The target is YjcQ, a protein from Bacillota, and the sequence used here may be just one domain of it. The site is a largely helical surface near the start of the chain, where acidic and basic side chains surround a few hydrophobic ones.

Target sequence: MEEFRTIYRILKILREAMEYEEFDTAAISPDTLDISKPKWEQLMAMLVKNGYIEGVTVIPLLGRPAGIKLSHPRITLKGLEYLQENSMMKKAANLAKGIADII

The binder is an antibody Fv, made of a heavy-chain and a light-chain variable domain.

Starting design: VH: EVQLVQSGAEVKKPGSSVKVSCKASGGTFSIYYYSWVRQAPGQGLEWMGVIKLSRDTRNYAQKFQGRVTITADESTSTAYMELSSLRSEDTAVYYCARSNDDFDPSGLGYWGQGTLVTVSS VL: NFMLTQPHSVSESPGKTVTISCTRSSGKPRPFFVQWYQQRPGSAPTTVIYENYERPSGVPDRFSGSIDSSSNSASLTISGLKTEDEADYYCQSFDYSSRVLVFGGGTKLTVL

This is the structural model for those sequences.
């Protein structure tokens, strides 16, 4: 599902950013992620609300999707757990594909 | 299986133009990023620009802005790079390359065989 | 935009380990995503590492990538060197703000 690939990429970028004092927020911009701004705003709001990321402010707007302000976006422990779980599922899927190619 | 097959070598005179083709197979053509990268004899790799049809995305390296045009034809699954006002320093192998996936432009997972363009008087 | 600097050449004996560096020019250290390409004479480049650490299918596990955030650099490490590893190696990254790809100058690996 396209949305989960985008979420996975955001979290991977923010995990790498843990090694640094500075972060270029363009790295997780709608243009970089190749998604529409409305979809990006909804994904960012979901990630913040569900505790996968922090350092992102959701600005409520009447009659439209919430605005997004990127202060110092950071991955949380829950975000790291998500990456760990999905990395294991990706490895399992690749292994199953390799077995099918042999058979 | 992804394959990128490029048009044959060309010899051009200074001041002319060249248009190199790159026919892609394996997957839906319009959703991927197709970059053009050149390599002058004995030199390194130099990115020229990129196209993605489904998003109407085109971006060119500043060095080539105004001389390069990157286009594509979904019906033939073919990307094109045209370089105008050719000079001798444009002599190079020109590669097309496709992104790994449909959403990340940052890496080049698949490469064509290259097209030698020689510019000489 | 930034530049990527690689050593012009490196050499090492079969069975040994070599590390090829890729250093981003000036500025404070910041997140850095690097691809590594291998190019043999007369051939197109092929990916040996993507997204800093990942190997494409078919690339031996003796190829590995790493990041040194404090030095604003990436490295390709090849252990158990074989004569077929002799090639040119390029690092490549992406400038997210200008949306351009940047290549290092390349490193010629000689296996003696």
């Amino acid at each position: 599902m396209e949305e989960f690939r985008t979420i996975y990429r955001i979290l991977k970028i923010l995990r790498e950013a843990m090694e640094y004092e500075e972060f270029d927020t363009a790295a997780i911009s709608p243009d970089t992620l190749d998604i529409s701004k409305p979809k990006w705003e909804q994904l960012m709001a979901m990630l913040v609300k569900n505790g996968y990321i922090e350092g992102v402010t959701v600005i409520p707007l009447l009659g439209r999707p919430a605005g997004i302000k990127l202060s110092h976006p950071r991955i949380t422990l829950k975000g790291l757990e998500y990456l760990q779980e999905n990395s294991m599922m990706k490895k399992a899927a690749n292994l199953a594909k390799g077995i099918a190619d042999i058979i | 299986e992804v394959q990128l097959v490029q048009s044959g070598a060309e010899v051009k005179k200074p001041g002319s133009s060249v248009k190199v083709s790159c026919k892609a197979s394996g997957g839906t053509f319009s959703i991927y990023y197709y970059s053009w990268v050149r390599q002058a004899p004995g030199q390194g790799l130099e990115w020229m620009g990129v196209i993605k049809l489904s998003r109407d995305t085109r971006n060119y390296a500043q060095k080539f802005q105004g001389r390069v045009t990157i286009t594509a034809d979904e019906s033939t699954s073919t990307a094109y790079m045209e370089l105008s006002s050719l000079r001798s320093e444009d002599t190079a192998v020109y590669y097309c390359a496709r992104s790994n996936d449909d959403f990340d432009p940052s890496g080049l997972g698949y490469w064509g065989q290259g097209t030698l363009v020689t510019v000489s008087s | 935009n930034f530049m990527l600097t690689q050593p012009h050449s490196v050499s090492e004996s079969p069975g040994k380990t070599v590390t090829i560096s890729c250093t981003r020019s000036s500025g404070k250290p910041r997140p850095f995503f690097v691809q590594w390409y291998q190019q043999r004479p007369g051939s197109a480049p092929t990916t040996v590492i993507y997204e800093n650490y990942e190997r494409p299918s078919g690339v031996p596990d003796r190829f590995s990538g790493s990041i040194d955030s404090s030095s604003n650099s990436a490295s390709l490490t090849i252990s158990g060197l074989k004569t077929e590893d002799e090639a040119d190696y390029y690092c490549q990254s992406f400038d997210y703000s200008s949306r351009v790809l940047v290549f290092g100058g390349g490193t010629k690996l000689t296996v003696l």

Residues are numbered sequentially along each chain, not by an antibody numbering scheme. Every structure and every effect on binding here comes from a prediction model, and none is measured. Each step changes the best design so far, called the template.

Step 1 changes light-chain lysine 28 to arginine, phenylalanine 32 to tyrosine and tyrosine 96 to tryptophan. The lysine forms a salt bridge with target Glu22, the phenylalanine grazes target Glu16 and Tyr20, and the tyrosine rests on target Ala26, Ala27 and Thr32. Predicted binding is about the same, so the template stays. Arginine keeps the bridge, the new tyrosine remains peripheral, and tryptophan trades target Ala26 for Ile13. Each replacement preserves the original chemistry, which probably explains the tie.

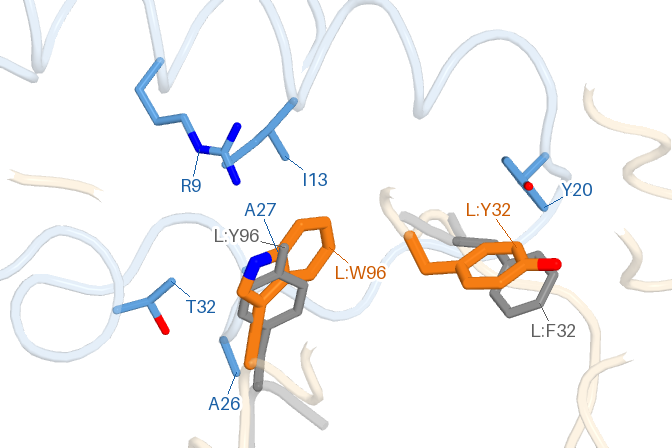
Light-chain tyrosine 96 to tryptophan and phenylalanine 32 to tyrosine, with old side chains gray, new ones orange, and target residues including Ile13, Tyr20 and Thr32 blue. Only one of the repeated predictions is pictured each time, with dashes for its possible hydrogen bonds; some don't hold up in repeat predictions, and the text doesn't count them.

Step 2 changes heavy-chain aspartate 104 to arginine, along with light-chain proline 31 to leucine and tyrosine 96 to histidine. The aspartate pairs with target Arg9, the proline lies against target Ala17, Tyr20 and Phe23, and the tyrosine covers target Ala26, Ala27 and Thr32. This variant ranks lower and is dropped. Arginine puts a positive charge beside target Arg9, a likely penalty. Leucine exchanges target Tyr20 for Glu16, and histidine loses target Ala26.

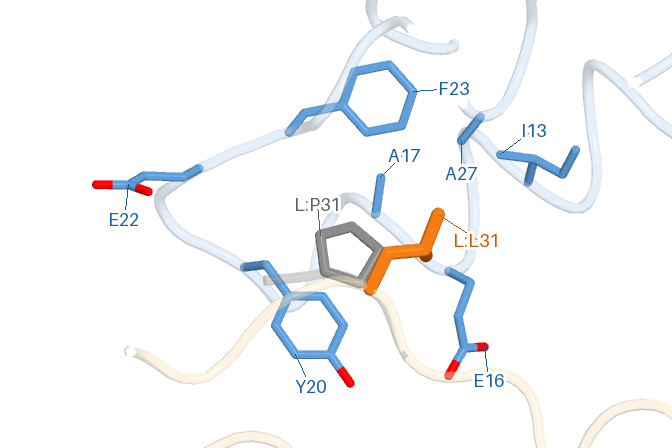
Light-chain proline 31 to leucine, with target Glu16, Ala17, Tyr20 and Phe23.

Step 3 takes light-chain lysine 28 to asparagine, phenylalanine 32 to methionine and tyrosine 53 to asparagine. The lysine pairs with target Glu22, the phenylalanine skims target Glu16 and Tyr20, and the tyrosine hydrogen-bonds to that same Glu16. Computed binding goes down. Neither asparagine holds a steady contact, methionine stays marginal, and light-chain Asn52 also loses its bond to target Glu16. The shorter side chains seem unable to reach the two glutamates.

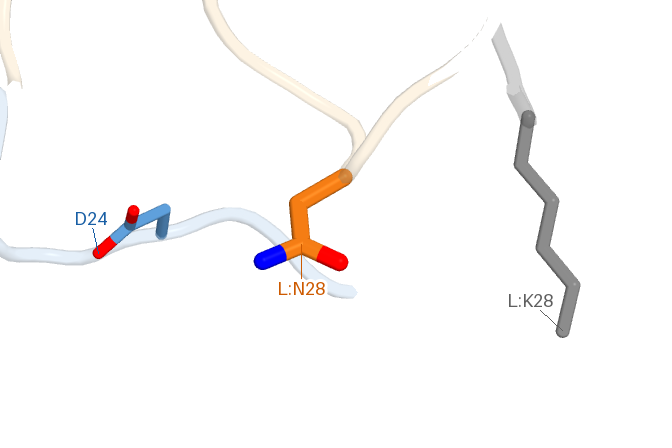
Light-chain lysine 28 to asparagine near target Asp24, with the old binder overlaid on the new pose.

Step 4 combines heavy-chain aspartate 104 to threonine with light-chain proline 31 to leucine, again replacing the partner of target Arg9 and the ring against target Ala17, Tyr20 and Phe23. The result ranks level with the template, which is kept. Threonine gives up the salt bridge, while leucine sits as it did in step 2. That earlier decline therefore probably owes more to the arginine or histidine than to the leucine.

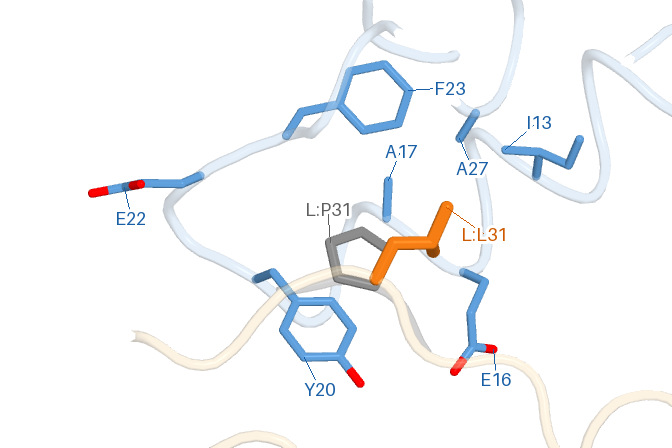
Light-chain proline 31 to leucine, among target Ile13, Glu16, Ala17 and Phe23.

In step 5, the changes are heavy-chain arginine 55 to tyrosine, light-chain proline 29 to glutamine and light-chain phenylalanine 33 to arginine. On the target, the original arginine bridges to Asp34, the proline touches Tyr20, and the phenylalanine leans on Ile13 and Glu16. Predicted binding is far weaker, with no reliable placement of the antibody from which to read contacts. Losing a charge pair while putting a charge beside a hydrophobic isoleucine is a plausible cause.

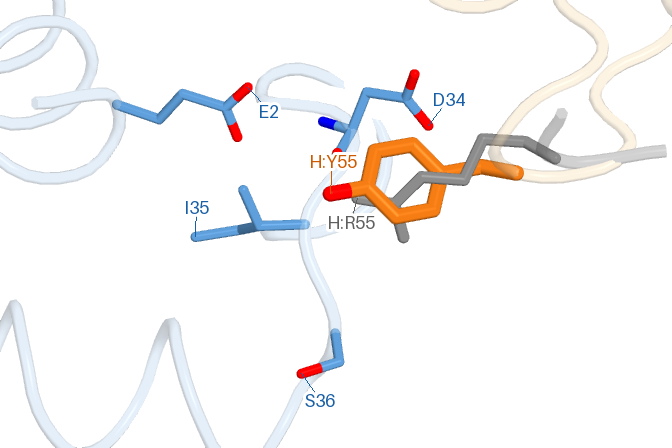
Heavy-chain arginine 55 to tyrosine, with target Glu2, Asp34, Ile35 and Ser36.

Step 6 changes light-chain proline 29 to phenylalanine, arginine 30 to tyrosine and tyrosine 53 to threonine. The proline meets target Tyr20, the arginine brushes target Tyr20 and Glu22, and the tyrosine bonds to target Glu16. The variant ranks much lower, and its pose is uncertain. Two new rings may disturb the first light-chain binding loop, and threonine may be too short to reach the glutamate.

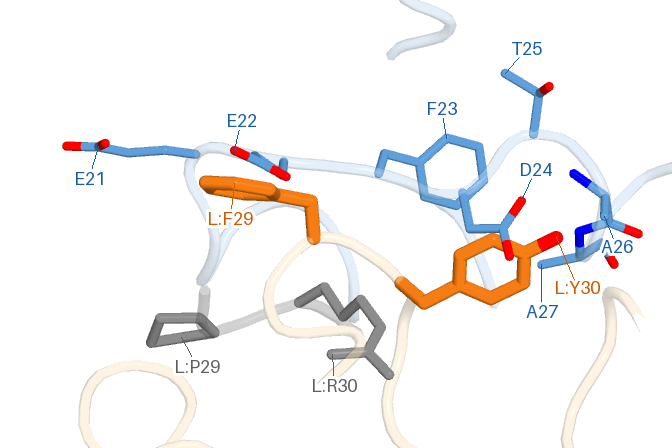
Light-chain arginine 30 to tyrosine and proline 29 to phenylalanine, overlaid on the template's pose near target Glu22, Phe23 and Asp24.

Step 7 brings light-chain proline 31 to glutamate, phenylalanine 33 to tyrosine and arginine 99 to asparagine. The proline and phenylalanine cover the patch around target Ile13, Ala17 and Phe23, and the arginine bonds to the backbone of target Asp31. Computed binding falls sharply, leaving no trustworthy pose. Glutamate looks ill suited to a hydrophobic patch bordered by acids, though its effect is not isolated.

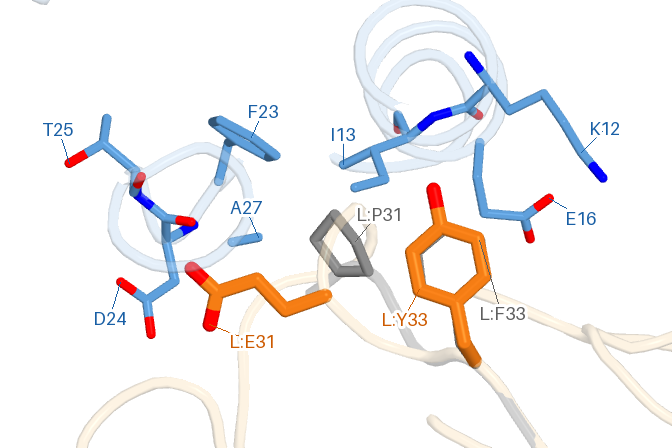
Light-chain proline 31 to glutamate and phenylalanine 33 to tyrosine, overlaid on the template's pose by target Ile13, Glu16 and Phe23.

Step 8 pairs heavy-chain arginine 55 to glutamine with light-chain phenylalanine 33 to serine. The arginine holds target Asp34, and the ring lies on target Ile13 and Glu16. This design is predicted to bind far worse, and the model cannot place it with confidence. Both positions also change in step 5, suggesting that the charge, the ring or both matter.

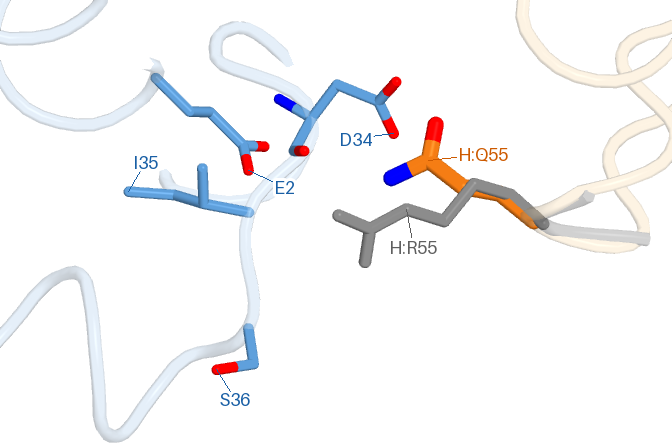
Heavy-chain arginine 55 to glutamine, overlaid on the template's pose beside target Glu2, Asp34 and Ile35.

Step 9 changes light-chain proline 31 to phenylalanine and arginine 99 to glutamine. The proline contacts target Ala17, Tyr20 and Phe23, and the arginine reaches the backbone of target Asp31. Predicted binding is stronger, and both changes enter the template. The new ring spreads across target Ile13, Glu16, Ala17, Phe23 and Ala27, while its backbone bonds to that of target Glu22. Glutamine hydrogen-bonds to target Thr32, and light-chain Phe32 settles onto target Tyr20. Fuller coverage of the hydrophobic patch is a likely reason, although glutamine may contribute.

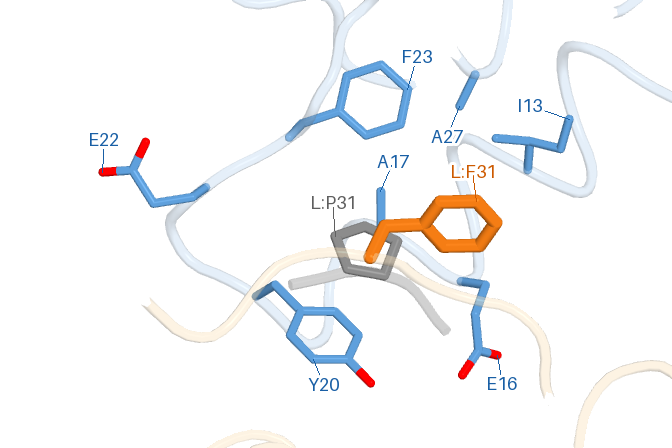
Light-chain proline 31 to phenylalanine, with target Ile13, Ala17, Phe23 and Ala27.

Step 10 takes heavy-chain arginine 55 to asparagine and light-chain tyrosine 96 to glutamate. The arginine is a partner of target Asp34, and the tyrosine lies over target Ala26, Ala27 and Thr32. The variant ranks far below the new template and has no dependable pose. Asparagine cannot form a salt bridge, and a carboxylate is probably a poor cover for two alanines.

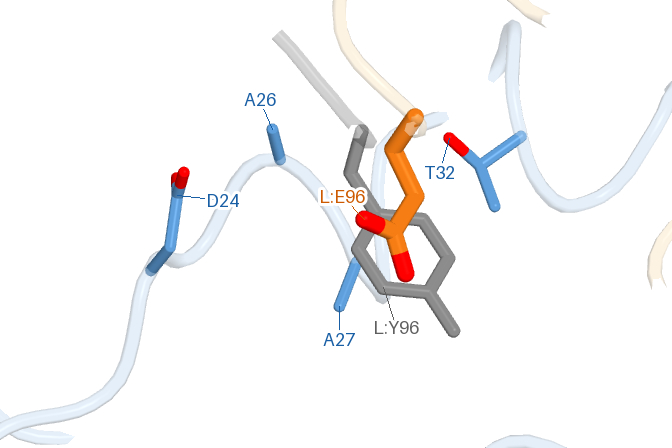
Light-chain tyrosine 96 to glutamate, with target Asp24, Ala26, Ala27 and Thr32.

Step 11 changes heavy-chain tyrosine 33 to phenylalanine, phenylalanine 103 to glycine and proline 105 to arginine. In the template, the tyrosine only grazes target Asp34, the phenylalanine presses on target Arg5 and Arg9, and the proline skims target Thr32. Computed binding goes up, so all three are carried forward. The new phenylalanine rests against target Asp34, and arginine lies along target Thr32 while bonding to the backbone of target Asp31. Glycine touches little, but may give the loop freedom to seat the arginine by this acidic stretch. The three contributions cannot be separated.

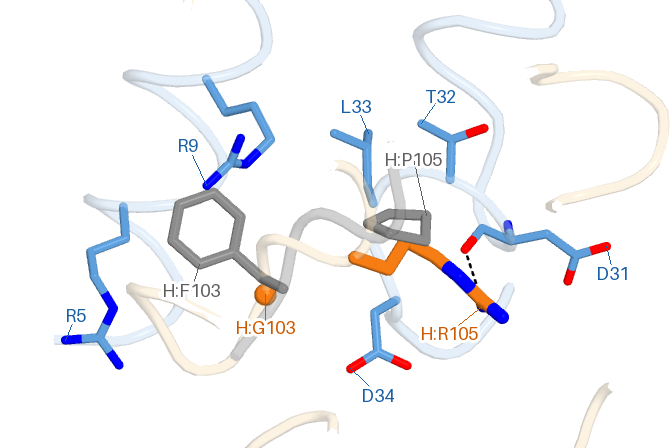
Heavy-chain phenylalanine 103 to glycine and proline 105 to arginine, with target Arg5, Arg9, Asp31 and Thr32.

Step 12 makes the light-chain changes lysine 28 to tyrosine, asparagine 52 to arginine and glutamine 99 to asparagine. The old residues form a salt bridge to target Glu22 and hydrogen bonds to target Glu16 and Thr32, respectively. Predicted binding is much weaker. The pose is too uncertain to show why, though three polar contacts are put at risk together and arginine may be too bulky here.

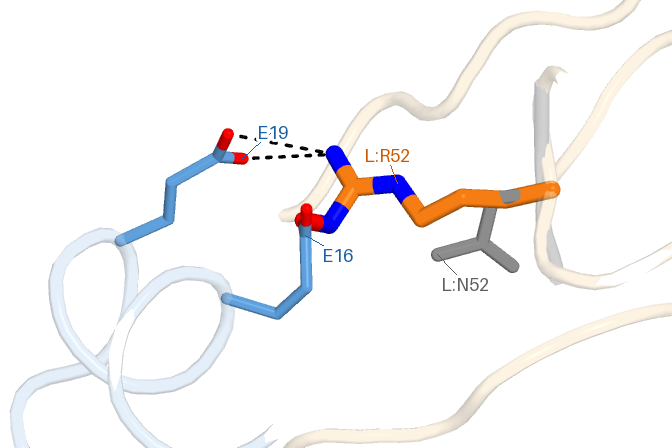
Light-chain asparagine 52 to arginine, with target Glu16 and Glu19.

Step 13 changes heavy-chain lysine 52 to asparagine, arginine 55 to histidine and arginine 105 to tyrosine. The first two form salt bridges with target Asp34, and the third contacts target Asp31 and Thr32. The design ranks far lower. Asparagine and histidine still hydrogen-bond to target Asp34, but both bridges are gone and tyrosine makes only glancing contact. Heavy-chain Asp102 also loses its bridge to target Arg5. Neutral hydrogen bonds apparently cannot replace positive charge here.

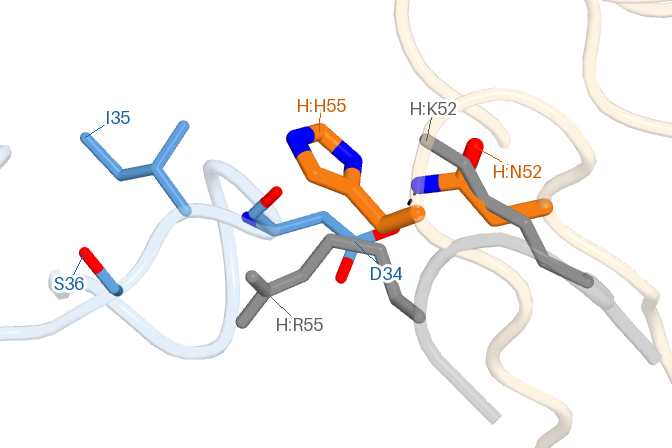
Heavy-chain arginine 55 to histidine and lysine 52 to asparagine, with target Asp34, Ile35 and Ser36.

Step 14 takes light-chain proline 29 to arginine, arginine 30 to threonine and phenylalanine 94 to methionine. The proline sits on target Tyr20, the arginine brushes target Tyr20 and Glu22, and the phenylalanine has no lasting target contact. This variant is predicted to bind better and becomes the template. Threonine meets target Asp24, and light-chain Phe31 regains a contact with target Ala17 lost in step 11. The new arginine and methionine add little direct contact, so the benefit may come from a better-seated loop.

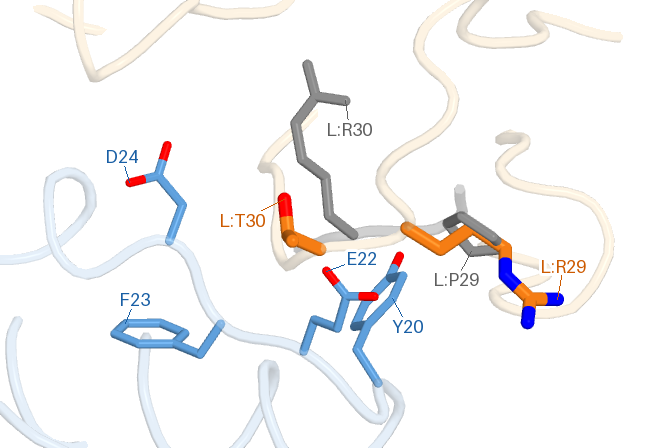
Light-chain arginine 30 to threonine and proline 29 to arginine, with target Tyr20, Glu22 and Asp24.

Step 15 changes heavy-chain phenylalanine 33 to asparagine and glycine 103 to arginine, plus light-chain tyrosine 96 to glutamine. The phenylalanine lies on target Asp34, the glycine hovers near target Arg5 and Leu33, and the tyrosine covers target Ala26, Ala27 and Thr32. Computed binding drops steeply. Arginine gains a salt bridge to target Glu2 and new hydrogen bonds, and glutamine keeps the tyrosine's neighbors. However, asparagine scarcely reaches target Asp34, and heavy-chain Arg55 and Arg105 lose their backbone bonds to target Asp34 and Asp31, forming other links instead. The added contacts seemingly cannot make up for two lost rings and a rearranged network.

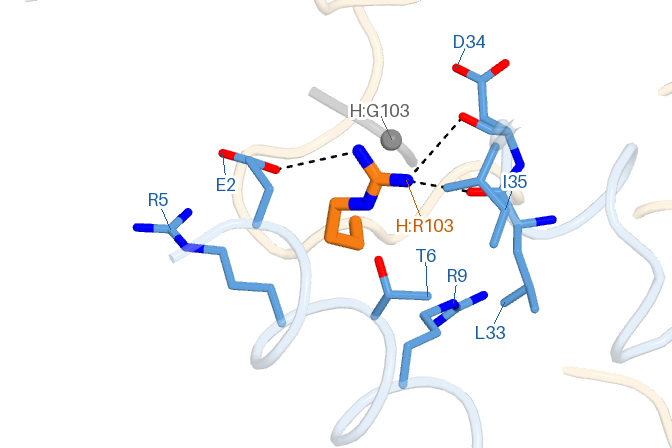
Heavy-chain glycine 103 to arginine, with target Glu2, Arg5, Thr6, Leu33 and Asp34.

Step 16 combines heavy-chain glycine 103 to proline with light-chain arginine 29 to phenylalanine and threonine 30 to aspartate. The glycine lightly touches the region of target Leu33, the arginine grazes target Tyr20 and Glu22, and the threonine rests on target Asp24. It ranks much lower, without a reliable pose. Aspartate may be repelled by target Asp24, and proline may restrict the heavy-chain loop.

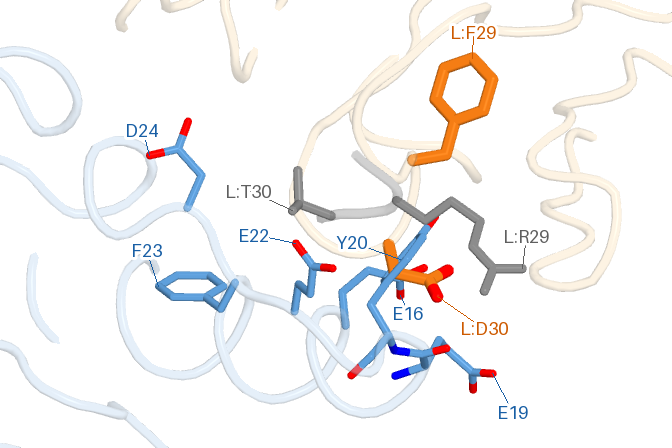
Light-chain threonine 30 to aspartate and arginine 29 to phenylalanine, overlaid on the template's pose near target Tyr20, Glu22 and Asp24.

Step 17 changes light-chain glutamate 51 to tyrosine and glutamine 99 to asparagine. The glutamate bridges target Arg9 and Lys12, while the glutamine touches target Asp31 and bonds to target Thr32. Predicted binding is weaker. Tyrosine lies against target Lys12 but cannot balance its charge, and asparagine keeps the hydrogen bond while losing target Asp31. Either loss could account for the decline.

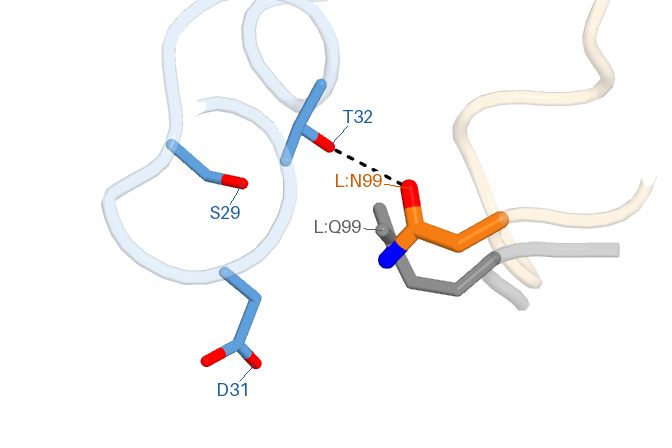
Light-chain glutamine 99 to asparagine, with target Ser29, Asp31 and Thr32.

Step 18 changes heavy-chain aspartate 104 to threonine and arginine 105 to proline, with light-chain threonine 30 to arginine. On the target, the aspartate pairs with Arg9, the arginine contacts Asp31 and Thr32, and the threonine meets Asp24. The variant is predicted to bind worse and is set aside. The new arginine bridges to target Glu22, but the replaced heavy-chain positions retain only packing contacts, and heavy-chain Lys52 loses its bridge to target Asp34. Those losses probably outweigh the gain.

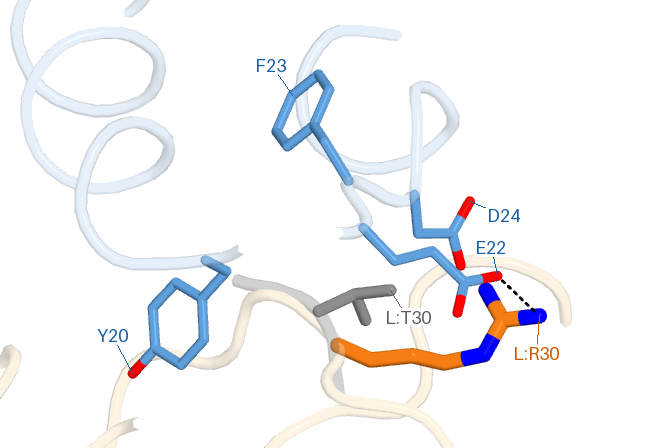
Light-chain threonine 30 to arginine, with target Tyr20, Glu22, Phe23 and Asp24.

The best design is the template from step 14, which ranks far above the start and has a confidently predicted interface. It carries light-chain Phe31 and Gln99 from step 9, heavy-chain Phe33, Gly103 and Arg105 from step 11, and light-chain Arg29, Thr30 and Met94 from step 14.

Final design: VH: EVQLVQSGAEVKKPGSSVKVSCKASGGTFSIYFYSWVRQAPGQGLEWMGVIKLSRDTRNYAQKFQGRVTITADESTSTAYMELSSLRSEDTAVYYCARSNDDGDRSGLGYWGQGTLVTVSS VL: NFMLTQPHSVSESPGKTVTISCTRSSGKRTFFFVQWYQQRPGSAPTTVIYENYERPSGVPDRFSGSIDSSSNSASLTISGLKTEDEADYYCQSMDYSSQVLVFGGGTKLTVL

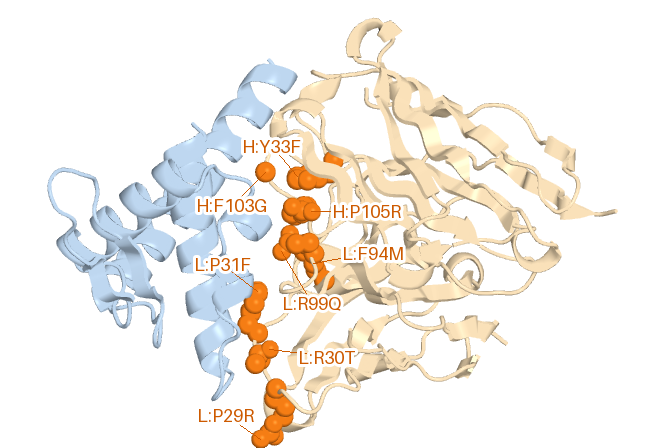
The final complex, with the target pale blue, the binder pale orange and side chains that differ from the start as orange spheres.

Because the changes come in groups, preferences at single positions remain inferences. The predictions favor aromatic cover for the target's hydrophobic patches: light-chain Phe31 and Phe33 around target Ile13, and light-chain Tyr96 over target Ala26 and Ala27, where tryptophan also seems tolerated. They favor matched charges too, with heavy-chain Lys52 and Arg55 at target Asp34, and heavy-chain Asp102 and Asp104 and light-chain Glu51 facing target Arg5, Arg9 and Lys12, although the heavy-chain Asp104 bridge appears dispensable in step 4. Hydrogen-bonding side chains complete the interface: light-chain Asn52 and Tyr53 at target Glu16, and light-chain Gln99 and heavy-chain Arg105 at target Asp31 and Thr32, with a flexible heavy-chain Gly103 nearby. The predictions disfavor stripping positive charge from around target Asp34, placing like charges beside target Arg9 or Asp24, putting charged or small polar residues on the hydrophobic patches, and shortening side chains that reach a polar partner.